# Editing a nanobody against an archaeal DUF424 domain-containing protein

Target sequence: MITMKVTNINGEILLAAADSELVGREFRSGRLHINVKPEFYGEMKVSDETFLSTMNICTIANLVGRHVIDLAIKANFIDPENVINIGDVPHAQMARMPE

Starting nanobody, numbered sequentially rather than by an antibody scheme: QVQLVESGGGLVQAGGSLRLSCAASGNIFGILRMGWYRQTPGSQRELVATIYAAGGNFAGNTNYVDSVKGRFTISGDNAKNTVYLQMSSLKPEDTAVYYCNLLRLNSDKGRLEDYWGQGTQVTVSS

Structure prediction before any mutation:
Amino acid sequence: MITMKVTNINGEILLAAADSELVGREFRSGRLHINVKPEFYGEMKVSDETFLSTMNICTIANLVGRHVIDLAIKANFIDPENVINIGDVPHAQMARMPE
Amino acid sequence: QVQLVESGGGLVQAGGSLRLSCAASGNIFGILRMGWYRQTPGSQRELVATIYAAGGNFAGNTNYVDSVKGRFTISGDNAKNTVYLQMSSLKPEDTAVYYCNLLRLNSDKGRLEDYWGQGTQVTVSS
């Protein structure tokens, strides 16, 4: 299950998406740290298809979790070499020019 | 908590070349975009070029203001957290203070953070 939130900010379309089970949790590994806040990642649970459609329109994406990351890689939104791990939790960001 | 240091400015004759550098340090996790802006006295800062980061690498798209297309090239060095502006075929109208800009997504606070360097002077003589 995917939890996500879309925010319009400074002319950008920001998608924050996380595996739903990670929302509300905090992860640390050395100097790396991510807090999967519902205020940022939202509370709305969506299908894989809705997530992928939103990835196609956003200009910035912040993704946390194996499921959302694997979907984004398979659809060529994220290069696997640019995924970082915070403990056992994968994280990636994407940004592109608006067309 | 991000510091940007520009270098490479100076005086150059029209038709010449310069390479500007901007090194980023500090809490640089989450960089989305870096870029160069320029400003003349009495005017607002003008976008010159941007380069987007994808998954923490400067491999994303670039963008240029029309007046520099074909003359300026922005690039990045991921190992050094540094972006460059290669300026060629310089004209007197390119004379300005050039500022490095960094846009970062702070997911902990849920906000975009915008950082600027101190600027480096570029002067193009006829």
């Amino acid at each position: 299950m995917i939890t996500m939130k879309v925010t319009n900010i400074n002319g950008e379309i920001l998608l924050a998406a996380a595996d739903s089970e990670l929302v509300g949790r905090e992860f640390r590994s050395g100097r790396l740290h991510i807090n999967v806040k519902p205020e940022f990642y939202g509370e709305m649970k969506v299908s894989d298809e809705t997530f992928l459609s939103t990835m196609n329109i956003c200009t910035i994406a912040n993704l946390v979790g194996r499921h959302v990351i694997d979907l984004a890689i398979k659809a060529n939104f994220i290069d696997p070499e640019n995924v970082i791990n915070i403990g056992d939790v994968p994280h990636a960001q994407m940004a592109r020019m608006p067309e | 908590q991000v510091q940007l240091v520009e270098s490479g400015g100076g005086l150059v004759q029209a038709g010449g070349s310069l390479r500007l550098s901007c090194a980023a340090s500090g809490n640089i996790f989450g960089i989305l975009r870096m870029g160069w802006y320029r400003q003349t006295p009495g005017s607002q800062r003008e976008l010159v070029a941007t380069i987007y980061a994808a998954g923490g690498n400067f491999a994303g798209n670039t963008n240029y203001v029309d007046s520099v297309k074909g003359r300026f090239t922005i690039s990045g060095d991921n190992a050094k957290n540094t972006v460059y502006l290669q300026m060629s075929s310089l004209k007197p109208e390119d004379t300005a203070v050039y500022y490095c800009n960094l846009l970062r997504l702070n997911s902990d606070k849920g906000r975009l953070e915008d950082y600027w360097g101190q600027g480096t002077q570029v002067t193009v003589s006829s």

All structures and binding effects here are computed, not measured.

## 1. Candidate A54L

A54L is likely an improvement on the starting design. In binder CDR2, Ala54 makes a backbone hydrogen bond to target Asn82, whereas Leu54 only grazes target Asn82, Gln93, Met94 and Ala95. The pose shifts: binder Tyr52, Leu103 and Leu112 gain packing on target Ile60, Ile9 and Leu14 respectively, while binder Phe29 leaves target Leu32, Ile84 and His91. The benefit may come from this repositioning more than from leucine's own contacts. This candidate becomes the baseline.

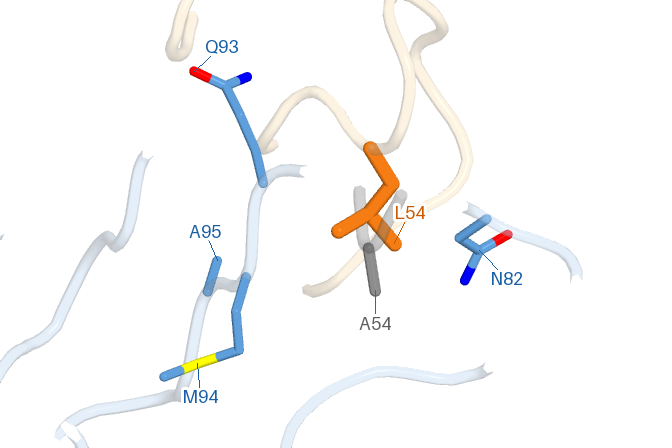
A54L near target Asn82, Gln93, Met94 and Ala95, with the old side chain gray, the new one orange and target residues blue. These views use one predicted model apiece and draw its polar contacts as dashes; the discussion ignores those that don't recur across predictions.

## 2. Candidate R33H

Predicted affinity falls after R33H. Arg33 in binder CDR1 forms a salt bridge with target Glu12, but histidine, shorter and mostly neutral, finds no lasting partner. The pose moves, and binder Tyr52 loses target Glu12 and Ile60. Arginine's reach and charge appear to anchor this region, and it stays.

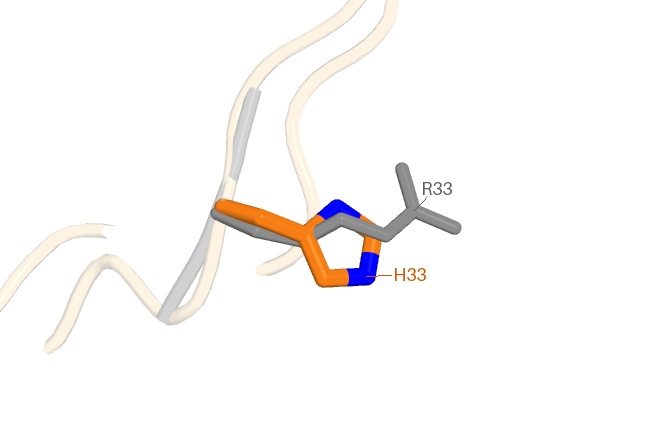
R33H, with the old binder overlaid on the new pose and no target residue close enough to draw.

## 3. Candidate L54M

With L54M, the complex is expected to be less stable. Binder Leu54 brushes target Asn82 and Gln93 through Ala95, while the flexible, unbranched methionine brushes only Asn82. Such faint contacts do not clearly explain the result. Leucine is retained.

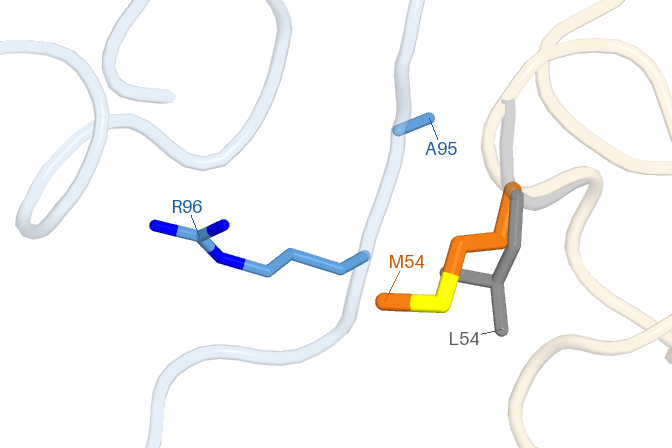
L54M near target Ala95 and Arg96, with the old binder overlaid on the new pose.

## 4. Candidate G110L

Against the baseline, G110L ranks far lower for predicted binding. Gly110 in binder CDR3 lightly touches target Lys37, Glu39 and Phe40. With leucine, no reliable pose emerges, so there are no new contacts to interpret. The loop may need glycine's small size or backbone freedom.

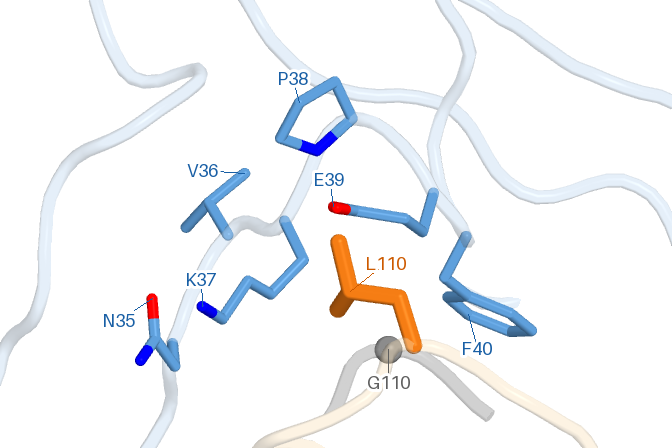
G110L overlaid on the earlier pose, beside target Asn35 through Phe40.

## 5. Candidate G110R

The G110R variant is predicted to bind much more weakly. Arginine could in principle pair with nearby target Glu39, yet the binder again has no dependable placement. Similar results with hydrophobic and charged side chains suggest that losing glycine is itself the problem. The baseline keeps Gly110.

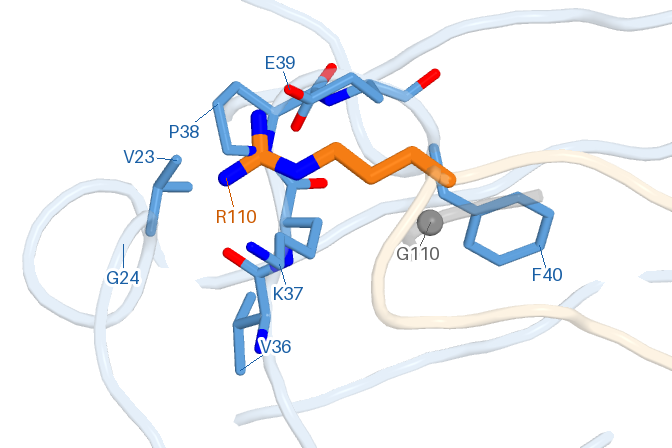
G110R overlaid on the earlier pose, near target Val23, Gly24 and Val36 through Phe40.

## 6. Candidate D114L

D114L is likely a setback. Asp114 in binder CDR3 hydrogen-bonds to target Asn10, whereas leucine simply rests against it. Nonpolar contact seems a poor substitute beside this polar loop residue, and aspartate stays.

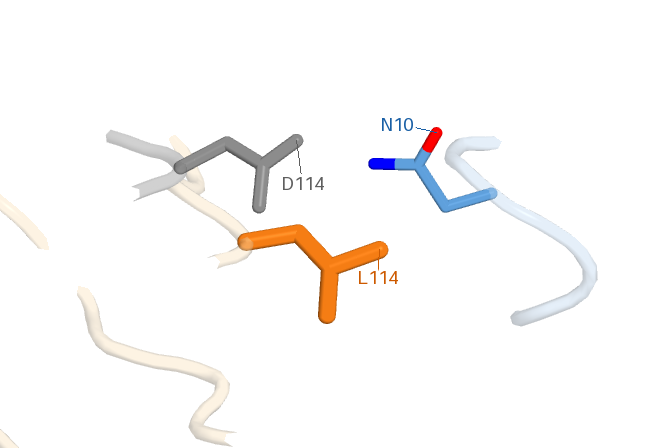
D114L beside target Asn10.

## 7. Candidate F29Y

Computed affinity is reduced after F29Y. In binder CDR1, Phe29 skims target Arg31, and tyrosine instead skims target Leu32, with no hydrogen bond for its added hydroxyl. Elsewhere, binder Tyr52 loses target Glu12, and binder Asn61 loses its hydrogen bond to the backbone of target Ala95. These indirect losses may explain the decline. Phe29 remains.

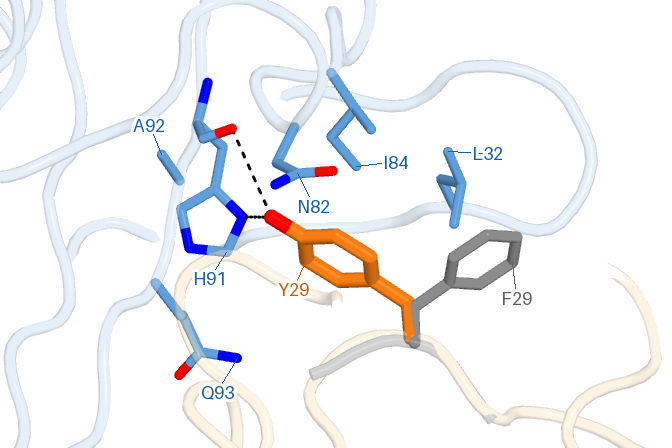
F29Y near target Leu32, Ile84, His91 and Gln93, with the old binder overlaid on the new pose.

## 8. Candidate D108Q

If the binder acquires D108Q, the modelled complex is less stable. Asp108 in binder CDR3 lies near the like-charged target Glu26 and makes a backbone hydrogen bond to target Lys37. Glutamine removes the charge and bonds to target His33, but the Lys37 bond disappears. Relieving an apparent repulsion need not pay when other contacts also change. The edit is dropped.

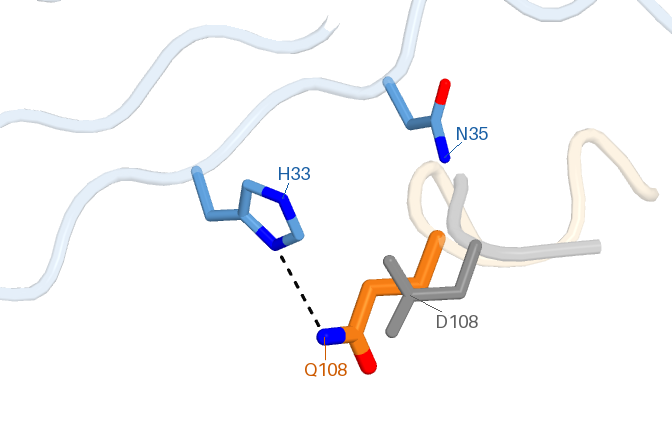
D108Q beside target His33 and Asn35.

## 9. Candidate S107V

S107V ranks below the baseline in predicted binding. Ser107 in binder CDR3 sits loosely against target His33, Ile34, Asn35 and Lys37. Valine makes equally tenuous contact with target Asn35, Lys37 and Phe40, while packing is lost between binder Tyr52 and target Glu12, and between binder Leu103 and target Ile9. Its branched bulk may disturb the fit without adding useful packing.

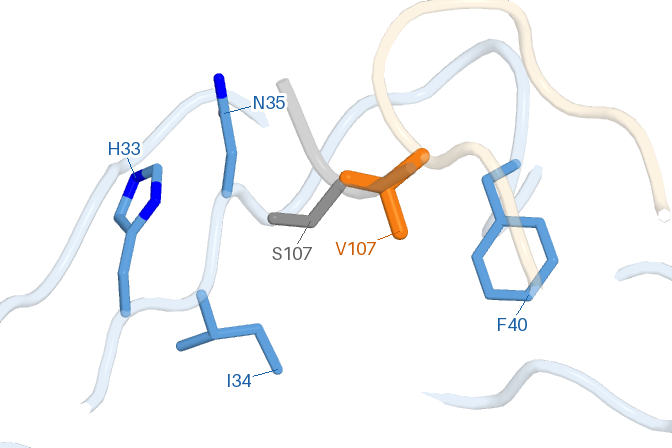
S107V near target His33, Ile34, Asn35 and Phe40.

## 10. Candidate S107E

The prediction for S107E is weaker binding. Glutamate replaces serine's light contacts with packing on target Lys37, but forms no salt bridge. The pose shifts, costing binder Tyr52 its packing on target Glu12 and binder Asn61 its bond to target Ala95. Both replacements are larger than serine, suggesting that a small residue suits this site. Ser107 stays.

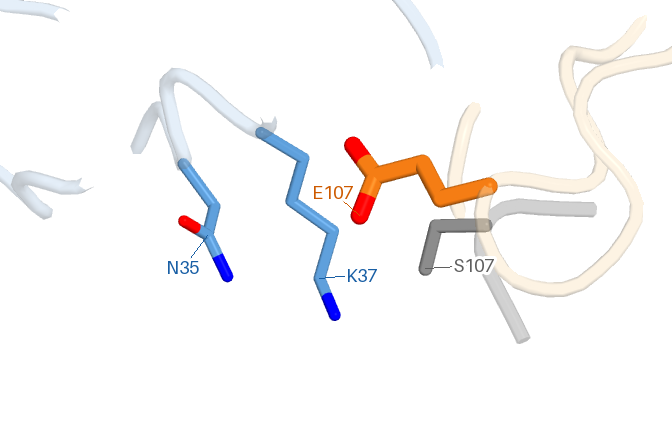
S107E near target Asn35 and Lys37, with the old binder overlaid on the new pose.

## 11. Candidate L105F

L105F is likely a large improvement. Leu105 in binder CDR3 packs against target Phe40, while phenylalanine also reaches target Ile34, Tyr41, Asn62 and His91. Its broad ring plausibly fills an aromatic-rich pocket that leucine only partly occupies. Nearby, binder Ser107 now packs on target Ile34 and hydrogen-bonds to the backbone of target His33 and Asn35. The new baseline is A54L+L105F.

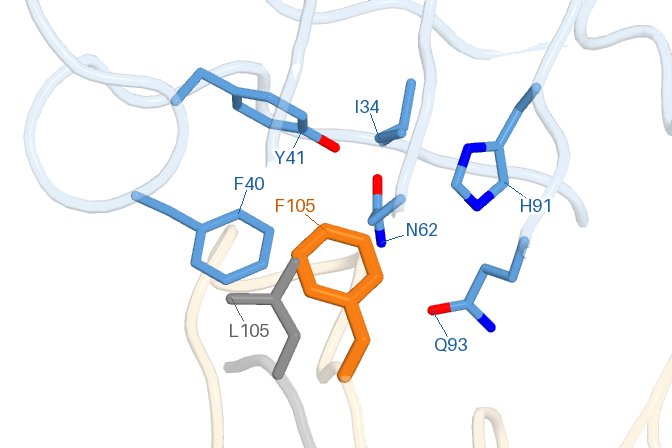
L105F among target Ile34, Phe40, Tyr41, Asn62, His91 and Gln93.

## 12. Candidate Y52N

Predicted affinity drops sharply after Y52N. Tyr52 in binder CDR2 hydrogen-bonds to target Glu12 and packs against Glu12, Ile60 and Ala95, whereas asparagine scarcely reaches Glu12. Backbone partners are also lost: target Asn10 for binder Arg33 and Tyr37, and target Ala95 for binder Asn61. Polarity alone apparently cannot replace a long ring with a hydroxyl at its tip, so tyrosine is kept.

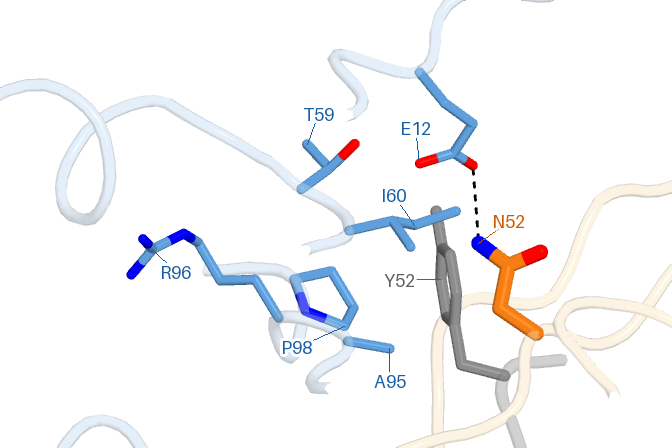
Y52N near target Glu12, Ile60 and Ala95.

## 13. Candidate G30N

With G30N, the complex is expected to be far less stable. Gly30 in binder CDR1 just touches target Gln93, and asparagine makes no persistent contact. The binder shifts, breaking hydrogen bonds from its Arg33 and Tyr37 to target Asn10, and from its Tyr52 to target Glu12. Glycine may permit a loop shape that supports this network, and it is retained.

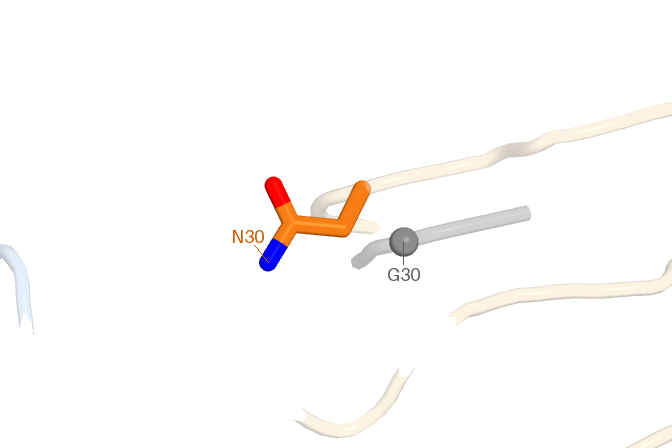
G30N, with no target residue close enough to draw.

## 14. Candidate L32F

Compared with the baseline, L32F ranks far higher for predicted binding. Leu32 in binder CDR1 packs on target Ile60 and Gln93, and phenylalanine extends this to target Leu14 and Asn62. Binder Phe29 regains target Ile84, and the backbone of binder Gly30 bonds to target Gln93. Fuller coverage of these target strands appears to outweigh the hydrogen bonds lost from binder Arg33 to target Asn10 and from binder Asn61 to target Ala95. The baseline becomes A54L+L105F+L32F.

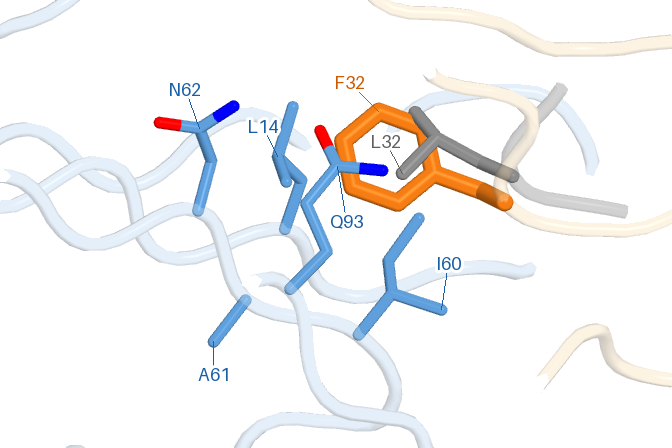
L32F against target Leu14, Ile60, Asn62 and Gln93.

## 15. Candidate F32T

The F32T variant is predicted to bind less well. Threonine keeps target Ile60 and hydrogen-bonds to target Gln93, but gives up the ring's contacts with target Leu14 and Asn62. Binder Phe29, Gly30 and Leu112 also lose target Ile84, Gln93 and Leu14 respectively. The new bond seems insufficient to repay the lost packing, and the baseline stands.

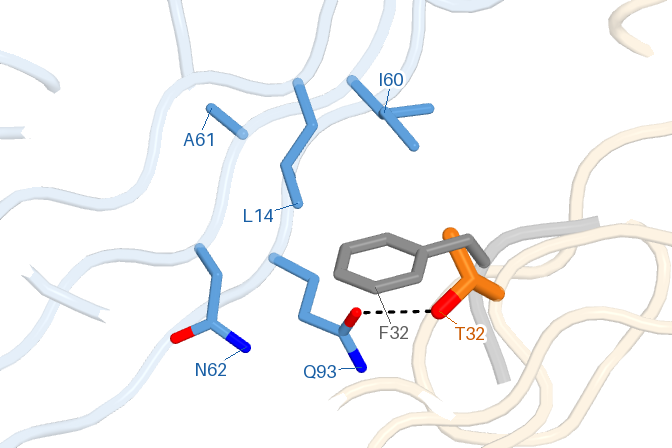
F32T near target Leu14, Ile60, Asn62 and Gln93.

## 16. Candidate F32V

F32V is likely a major setback. Of the ring's partners, valine retains only target Ile60. Binder Asn101 loses its bond to target Asn10, binder Phe105 leaves target Tyr41, and binder Asp114 leaves target Ile9. Valine resembles threonine in size but lacks its hydroxyl, which may explain the steeper decline. Hydrophobicity without reach seems inadequate, and Phe32 stays.

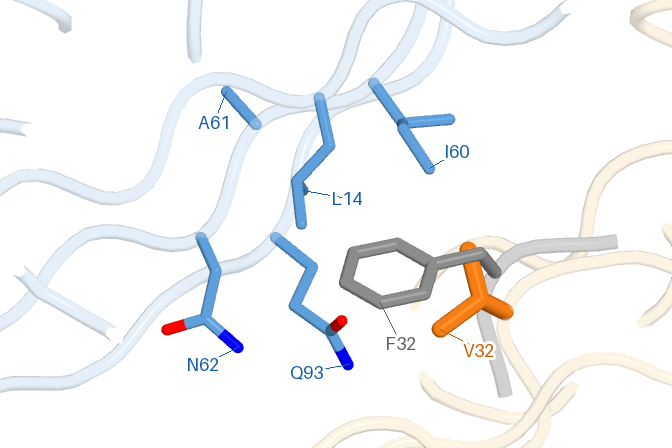
F32V near target Leu14, Ile60, Asn62 and Gln93.

## 17. Candidate L103F

Computed affinity is greatly reduced after L103F. Leu103 in binder CDR3 packs on target Ile9, while phenylalanine lies against target Asn10 and Ile60 instead. Binder Tyr37 and Asn101 lose their hydrogen bonds to target Asn10, and binder Phe32 loses target Asn62. Here a larger ring probably crowds existing interactions, so leucine remains.

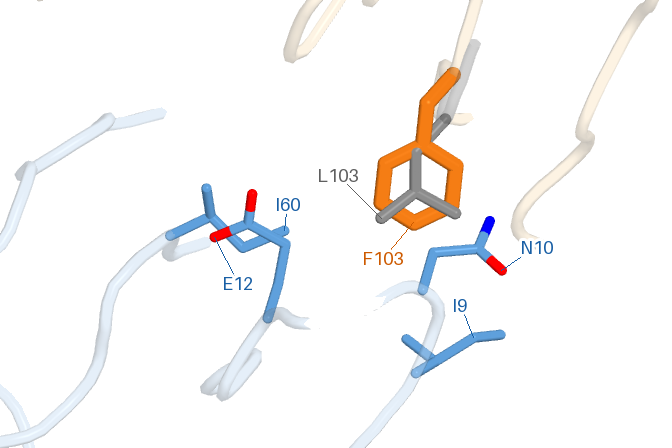
L103F near target Ile9, Asn10, Glu12 and Ile60.

## 18. Candidate L112H

Given L112H, the modelled complex is much less stable. Leu112 in binder CDR3 rests on target Ile9, Leu14 and Phe40. Histidine keeps the latter pair and bonds to target Gln93, but loses Ile9. Meanwhile, binder Gly30 loses target Gln93, and binder Phe32 loses target Leu14 and Asn62. The polar ring appears to disrupt a shared hydrophobic patch, and the edit is not kept.

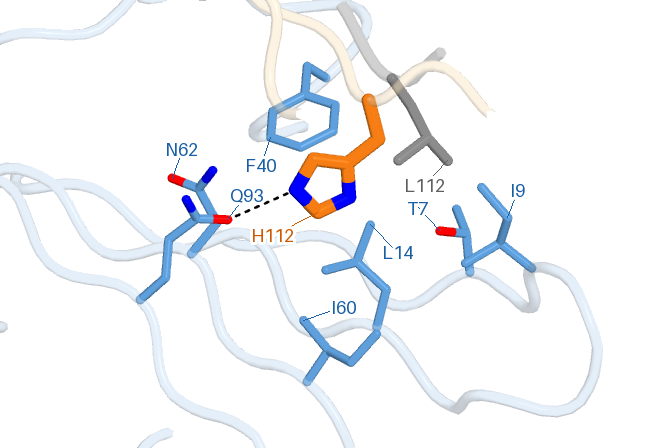
L112H near target Ile9, Leu14, Phe40 and Gln93.

## The resulting design and what the target favors

The best design is A54L+L105F+L32F, with a confidently modelled interface and much stronger predicted binding than the start.

Final sequence: QVQLVESGGGLVQAGGSLRLSCAASGNIFGIFRMGWYRQTPGSQRELVATIYALGGNFAGNTNYVDSVKGRFTISGDNAKNTVYLQMSSLKPEDTAVYYCNLLRFNSDKGRLEDYWGQGTQVTVSS

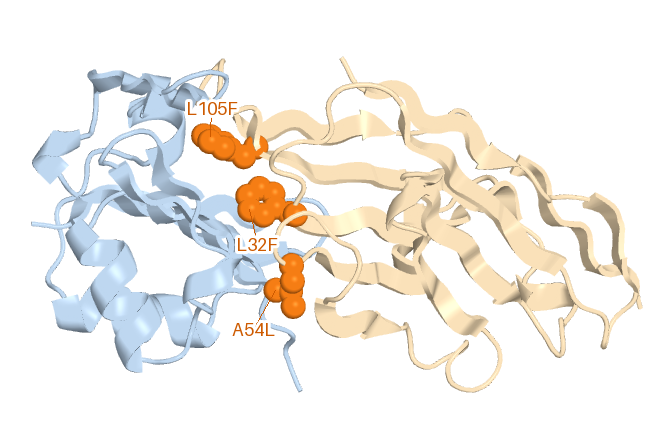
The whole final complex, with the target pale blue, the binder pale orange and side chains that differ from the start as orange spheres.

The predictions favor large aromatic side chains at binder position 32, over target Leu14, Ile60, Asn62 and Gln93, and at position 105, among target Ile34, Phe40, Tyr41 and His91. Leucine suits binder positions 103 and 112, against target Ile9. It is also preferred at binder position 54, although it makes no firm contact there.

Around this core, the models favor specific polar partners: binder Arg33 and Tyr52 for target Glu12, binder Tyr37, Asn101 and Asp114 for target Asn10, and binder Ser107 and Asp108 along target His33 to Asn35.

In the binder, the predictions argue against replacing Gly30 or Gly110, shrinking positions 32 or 52, enlarging positions 103 or 107, and adding polarity at positions 29 or 112. Added bulk is favored where it extends packing and leaves most neighboring interactions intact.